Side-chain replacements in a minibinder against an Actinoplanes ankyrin

The target was a protein annotated as an ankyrin from Actinoplanes, possibly a single domain of it.

Target sequence: MSRYEIHLTVSAGASDDRLRSWATSHGVKYTRILLDRGDHASQPMLSWLSDGTPASAEADARRTAATLGADGFPVTRLKVEAAAAQAGIHPGLYFEHHVKLLLPAGTDLQVVREVAVRHDAHLSRNARRLRADGVQERFVTQRCRQVGLPAAKSRLSALVDALTGAGWEIAEVEEEWVLIDDNPGLDAGWFV

Starting minibinder, 85 residues: SKEKLKKMIEELKRMLKEMREAAKNPDTTEEELEKMSFEFGAKLYFFLLVSDKNNPEDSEARREIQAAKFSVQAKVEAHVEAEAQ

In silico complex, binder last:
Amino acid sequence: MSRYEIHLTVSAGASDDRLRSWATSHGVKYTRILLDRGDHASQPMLSWLSDGTPASAEADARRTAATLGADGFPVTRLKVEAAAAQAGIHPGLYFEHHVKLLLPAGTDLQVVREVAVRHDAHLSRNARRLRADGVQERFVTQRCRQVGLPAAKSRLSALVDALTGAGWEIAEVEEEWVLIDDNPGLDAGWFV
Amino acid sequence: SKEKLKKMIEELKRMLKEMREAAKNPDTTEEELEKMSFEFGAKLYFFLLVSDKNNPEDSEARREIQAAKFSVQAKVEAHVEAEAQ
Repeated sequence: MSRYEIHLTVSAGASDDRLRSWATSHGVKYTRILLDRGDHASQPMLSWLSDGTPASAEADARRTAATLGADGFPVTRLKVEAAAAQAGIHPGLYFEHHVKLLLPAGTDLQVVREVAVRHDAHLSRNARRLRADGVQERFVTQRCRQVGLPAAKSRLSALVDALTGAGWEIAEVEEEWVLIDDNPGLDAGWFV
Repeated sequence: SKEKLKKMIEELKRMLKEMREAAKNPDTTEEELEKMSFEFGAKLYFFLLVSDKNNPEDSEARREIQAAKFSVQAKVEAHVEAEAQ
């Protein structure tokens, strides 16, 4: 029995207040993700943890998506993720790495974006957090397809080396394995 | 292109069938299964990009392939566990 993280993306036109209230009422986390670029830059998301099997996590996700749809929130993407260490030889889709950067005020974000793109990664459009000293917390998200865990770790190391070599501080690294993603096209323009 | 999508579905099903048969063969190595899994994942990813999750026929194919994928995953796990014995 393992722990899975479920993400449902809702139509970008959904009312922020209504969706936040829905999430609170149903005990799930609400986040609105703004992507740096691409065809679908604004992605309101609901997230929660589901313990069990891949099949039970999918069932949990689909049940919640149906309830969301019935309540007037069309779901555009369903993702099921696990920690990268849980990856085996099973048919997954891709690895996803989240690298939290601490960027000083005045950092040229275009340079950060260029480094990220060279490593099949994208810089978040908005800071996760803006600290009182002007430091921005931003995620760089790397996607690794058609590789196993050792190769995914190697690509992550290359990204980390490039970011630290450019002088940027890394506060956190998250390594995830995506088992289900029913609409990867929402990332169109990101992973050419 | 309906013909292109049909061919993709047939290929994905064929790959899953091959993986299922490979998992039955005690001589199949973990590396061979891993390679098959990566190739399947690549084809599945592309199919998800080009198919329409809101089209009834495409949606049915997606659900079918996903269920078969989890069934094959269970057999691959059993194969790996048996070899560890």

The site included target loop I89–P91, the adjoining L93 and Y94, segments R145–G148 and L179–P184, and the helix bearing P54 and E58. The binder met it mainly with helices 2 and 3. All structures and binding effects were computed rather than measured, and they may be mistaken.

1. The first variant carried K69M in binder helix 3, where lysine lay against target P91 and hydrogen-bonded to the backbones of P91 and L179. Predicted binding improved, and the replacement was kept. Methionine retained the proline contact without those bonds, suggesting that a flexible nonpolar chain suited this spot better than a charge.

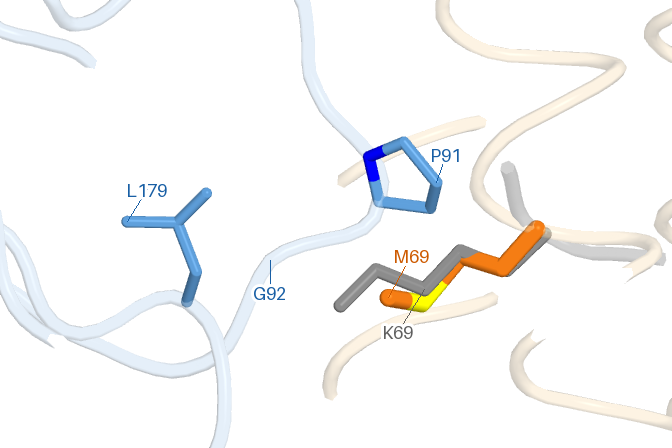
K69M near target P91, G92 and L179, with the old side chain gray, the new one orange and target residues blue. Each close-up shows one of several predicted models, with close polar atoms joined by dashes; the text counts only contacts that most of the models share.

2. F38I was paired with K53P. In the binder, F38 of helix 2 covered target Q146–G148, while loop residue K53 touched target N183 and formed a salt bridge with D182. Predicted binding was weaker. Isoleucine covered the same stretch, but proline hardly reached its neighbors, so the lost salt bridge may have contributed.

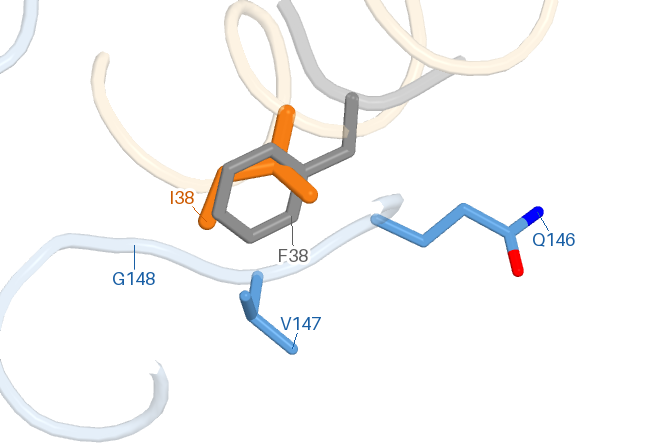
F38I beside target Q146, V147 and G148.

3. F38I, facing target Q146–G148, was next combined with F70L in helix 3, where phenylalanine touched target P54, A55, E58 and I180. Predicted binding was much stronger, and both replacements were carried forward. Leucine met target P54, E58 and L179, while binder S37 and Y45 gained hydrogen bonds to the target's I89 backbone and R143, respectively. Smaller side chains may have let the helices settle better, although neither replacement was tested alone.

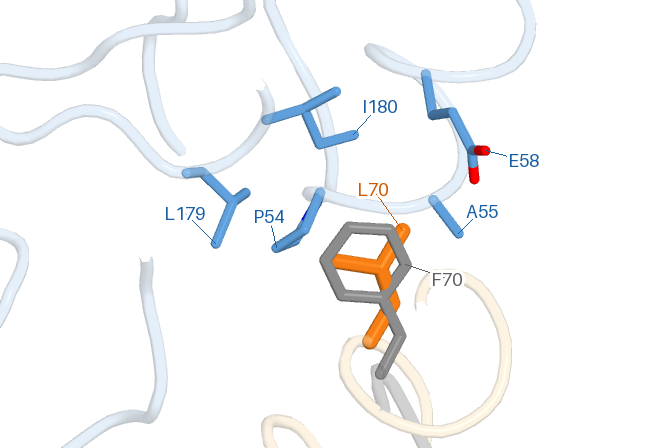
F70L among target P54, A55, E58, L179 and I180.

4. L49Y changed a helix 2 leucine resting on target P184. It greatly reduced predicted binding. Tyrosine additionally reached target G185 and A188, but helix 3 lost contacts with target I180, H90 and the P91 backbone. The larger ring may have disturbed the fit elsewhere.

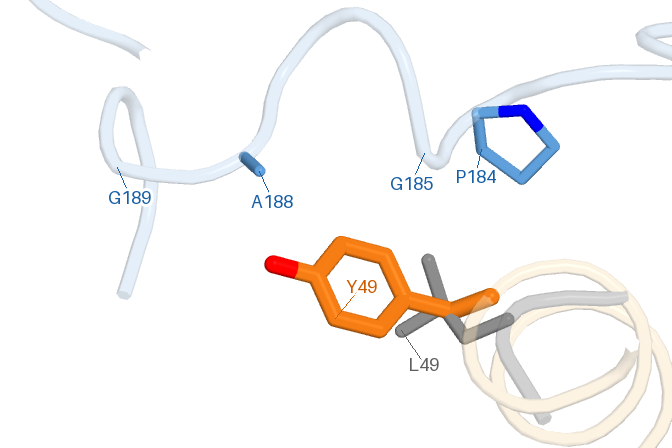
L49Y near target P184, G185 and A188.

5. M19I in helix 1 and Q66F in helix 3 replaced residues touching target P91 and I180, respectively. Predicted binding was essentially unchanged, and the pair was not retained. Isoleucine made no lasting contact, while phenylalanine stayed on I180. Either both effects were small or they offset each other.

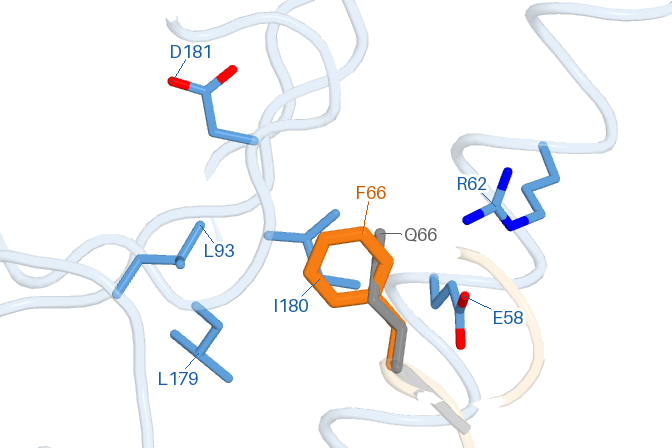
Q66F near target E58, L179 and I180.

6. Y45L replaced the helix 2 tyrosine that lay against target Y94, R143, R145 and P184 and hydrogen-bonded to R143. Predicted binding was far weaker than for the best design so far. The variant could not be placed reliably on the target, plausibly because leucine lacks both the ring and the hydroxyl.

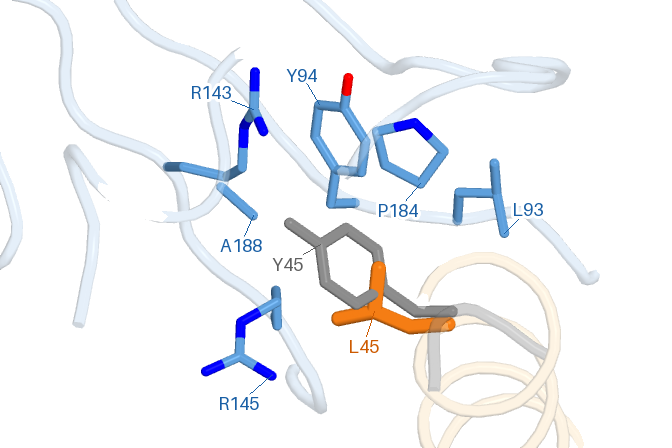
Y45L, laid onto the earlier design's pose, with target Y94, R143, R145 and P184.

7. M69I altered the binder methionine lying on target P91. Predicted binding fell sharply. Isoleucine still touched P91, while binder L70 traded target E58 for A55. These contacts hardly explained the loss, though branching near the backbone may have fitted poorly.

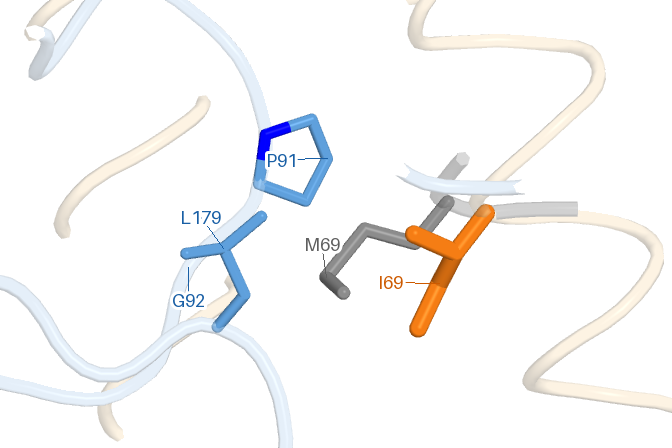
M69I beside target P91, G92 and L179.

8. Y45N put a small amide in place of the binder tyrosine spanning target Y94, R143, R145 and P184. Predicted binding was greatly reduced, and no dependable bound arrangement emerged. Hydrogen-bonding ability apparently could not substitute for tyrosine's reach and flat surface.

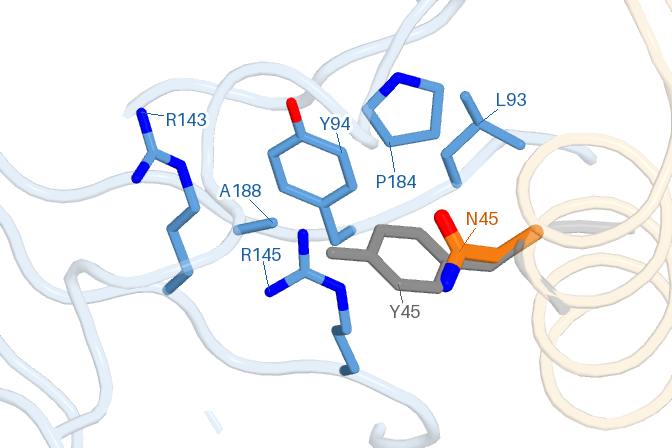
Y45N with target Y94, R143, R145 and P184.

9. M19L and L48A were made together, at binder positions touching target P91 (M19) and L93 and P184 (L48). The variant had much weaker predicted binding. L19 had no stable contact, A48 reached only P184, and binder S37 lost its hydrogen bond. Diminished nonpolar packing was a likely cause, but the two effects could not be separated.

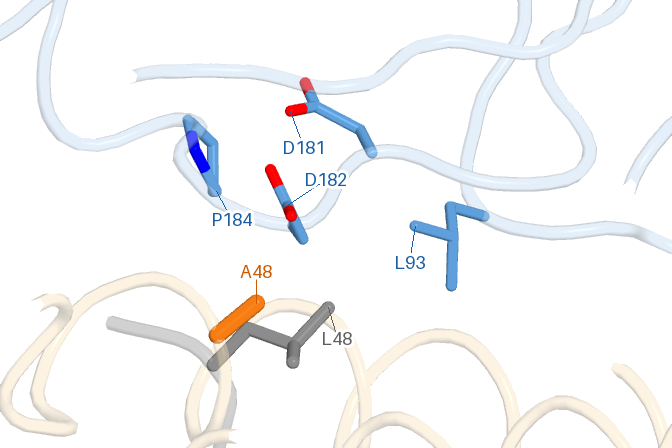
L48A near target L93 and P184.

10. S37M replaced a helix 2 serine that touched target P91 and hydrogen-bonded to the I89 backbone. Predicted binding was reduced. Methionine spread over target I89–P91 without that bond, and binder M19 and L33 lost contact with the loop. A small hydroxyl probably fitted here better than added bulk.

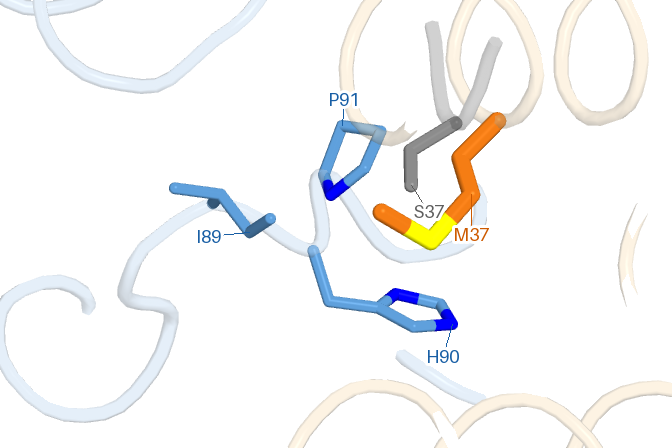
S37M against target I89, H90 and P91.

11. Q73H changed a helix 3 glutamine that contacted target H90 and P91 and hydrogen-bonded to the P91 backbone. Predicted binding was stronger, making this the best design so far. Histidine preserved those interactions and added target P54, W177 and L179. Its ring seemed to supply packing surface without sacrificing the polar bond.

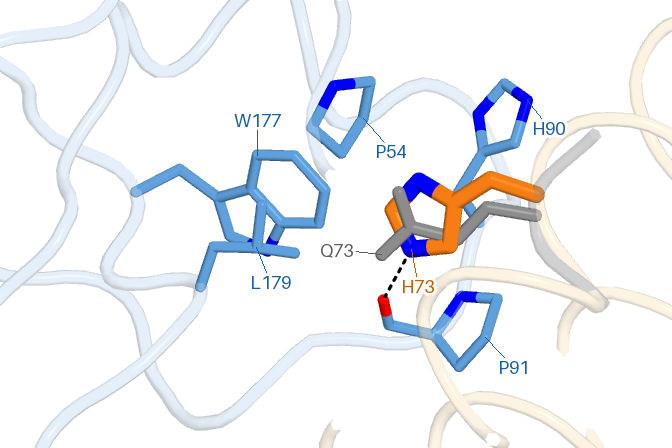
Q73H among target P54, H90, P91, W177 and L179.

12. V72K and H73L came together. Binder V72 only grazed target P91, whereas H73 bonded to its backbone and touched P54, H90, W177 and L179. Predicted binding dropped steeply, leaving the binder's placement uncertain. The missing histidine, a new charge near the proline, or both could have been responsible.

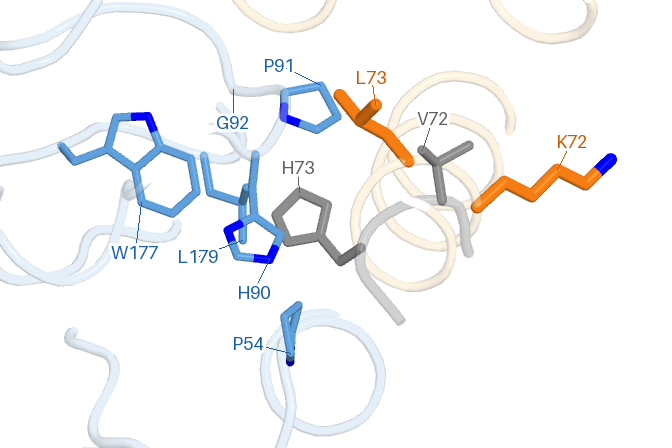
H73L and V72K, laid onto the earlier design's pose, with target P54, H90, P91 and W177.

13. M69V shortened the binder methionine, which now touched target L179 as well as P91. Weaker predicted binding followed. Valine reached only P91. Together with M69I, this suggested a preference for a long, unbranched side chain over a merely hydrophobic one.

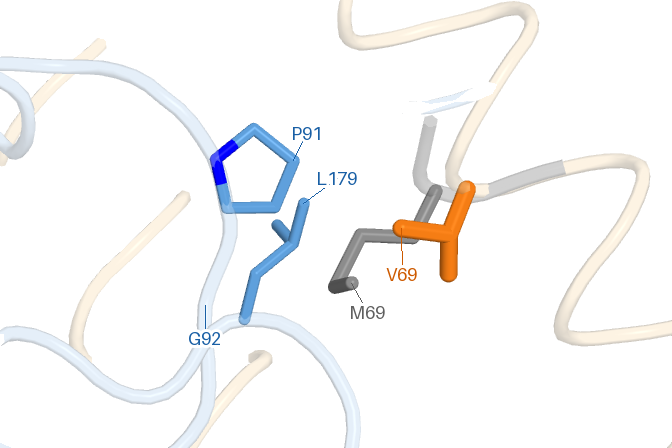
M69V near target P91, G92 and L179.

14. R62P replaced the binder arginine in helix 3 that hydrogen-bonded to the backbone of target D182. Predicted binding was much reduced. Proline made no persistent contact, and the binder shifted on the target. Besides removing the bond, proline may have distorted the helix, since it has no backbone amide hydrogen.

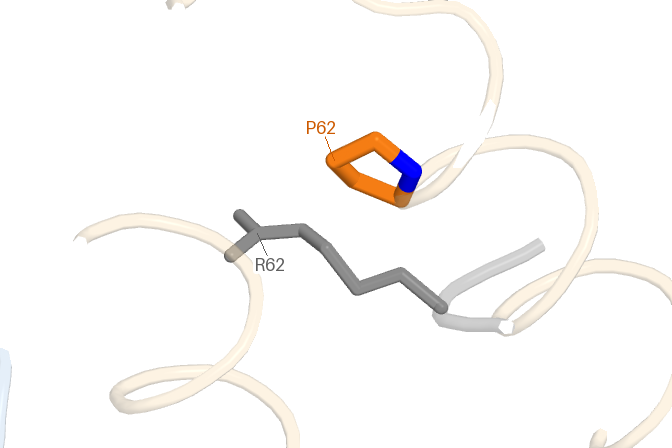
R62P, with the old binder laid onto the new pose and no target residue near enough to draw.

15. I38E was combined with K53P, where binder I38 covered target Q146–G148 and K53 touched target D182 and N183. Predicted binding became far weaker. Glutamate gained a hydrogen bond to the G148 backbone but left Q146, and proline only brushed N183. Partly burying a charge may have added to the cost of changing the loop.

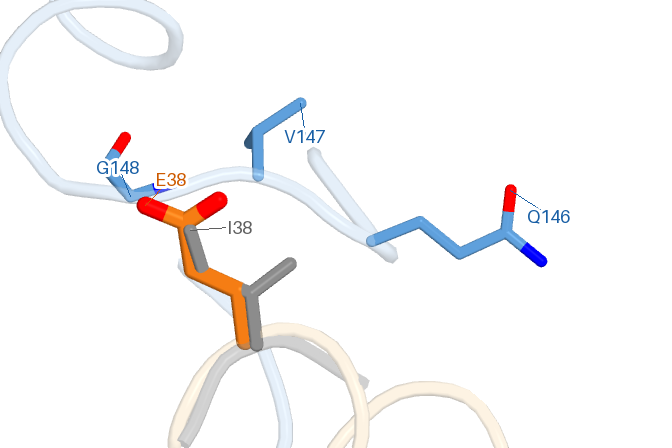
I38E beside target Q146, V147 and G148.

16. A42I enlarged a helix 2 alanine facing target Q146. A large reduction in predicted binding resulted. Isoleucine still met Q146, but binder M19 lost target P91, I38 lost target G148, and S37 lost its hydrogen bond. The bulk probably prevented close approach.

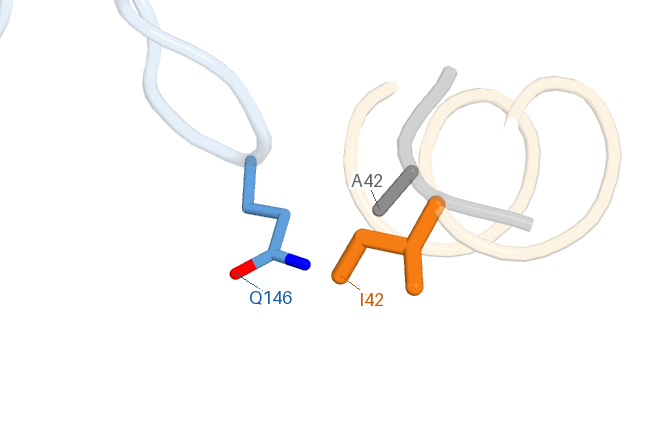
A42I against target Q146.

17. Y45I exchanged the binder tyrosine that bonded to target R143 and touched Y94, R145 and P184. Predicted binding was severely reduced. Isoleucine retained only R145. As with leucine and asparagine, a shorter side chain seemed unable to span this patch.

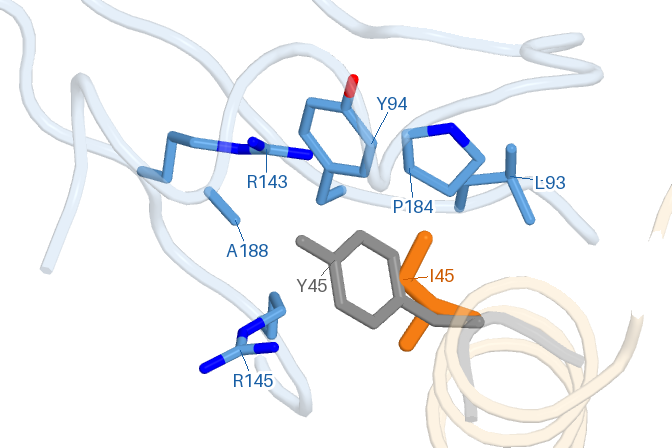
Y45I with target Y94, R143, R145 and P184.

18. E34V in helix 2 accompanied A67W in helix 3. The glutamate had rested on target I89, and the alanine scarcely reached target E58. Predicted binding was much weaker. Valine kept I89 and tryptophan met target A55 and E58, while binder L49 lost target A188. The contacts offered no clear explanation.

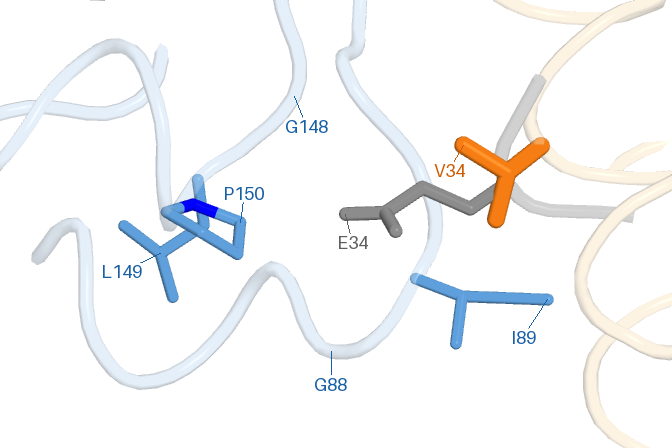
E34V near target G88, I89 and L149.

The best design overall was variant 11, carrying F38I, K69M, F70L and Q73H. Its predicted binding was much stronger than that of the start, and its interface was modelled with confidence.

Final sequence: SKEKLKKMIEELKRMLKEMREAAKNPDTTEEELEKMSIEFGAKLYFFLLVSDKNNPEDSEARREIQAAMLSVHAKVEAHVEAEAQ

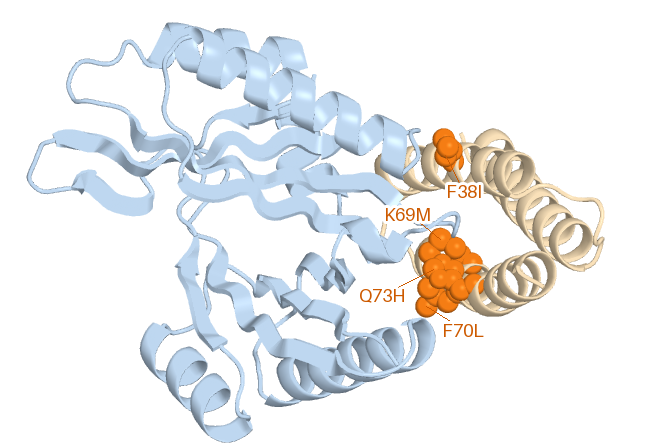
The final complex, with the target pale blue, the binder pale orange and side chains that differ from the start as orange spheres.

For this target, the predictions favored a binder enclosing target loop I89–P91, with a small hydrogen-bonding serine at binder position 37, an unbranched nonpolar methionine at 69 and a histidine that both packed and bonded at 73. They strongly favored tyrosine at 45, facing target Y94 and R143. Moderate-sized hydrophobic residues at 38 and 70 were favored as a pair, alongside retention of binder A42, L49 and R62, and less certainly L48 and K53. They disfavored extra bulk at 37, 42 and 49, branching near the backbone at 69, and proline at 62, as well as the combinations containing proline at 53 or a new charge at 38 or 72.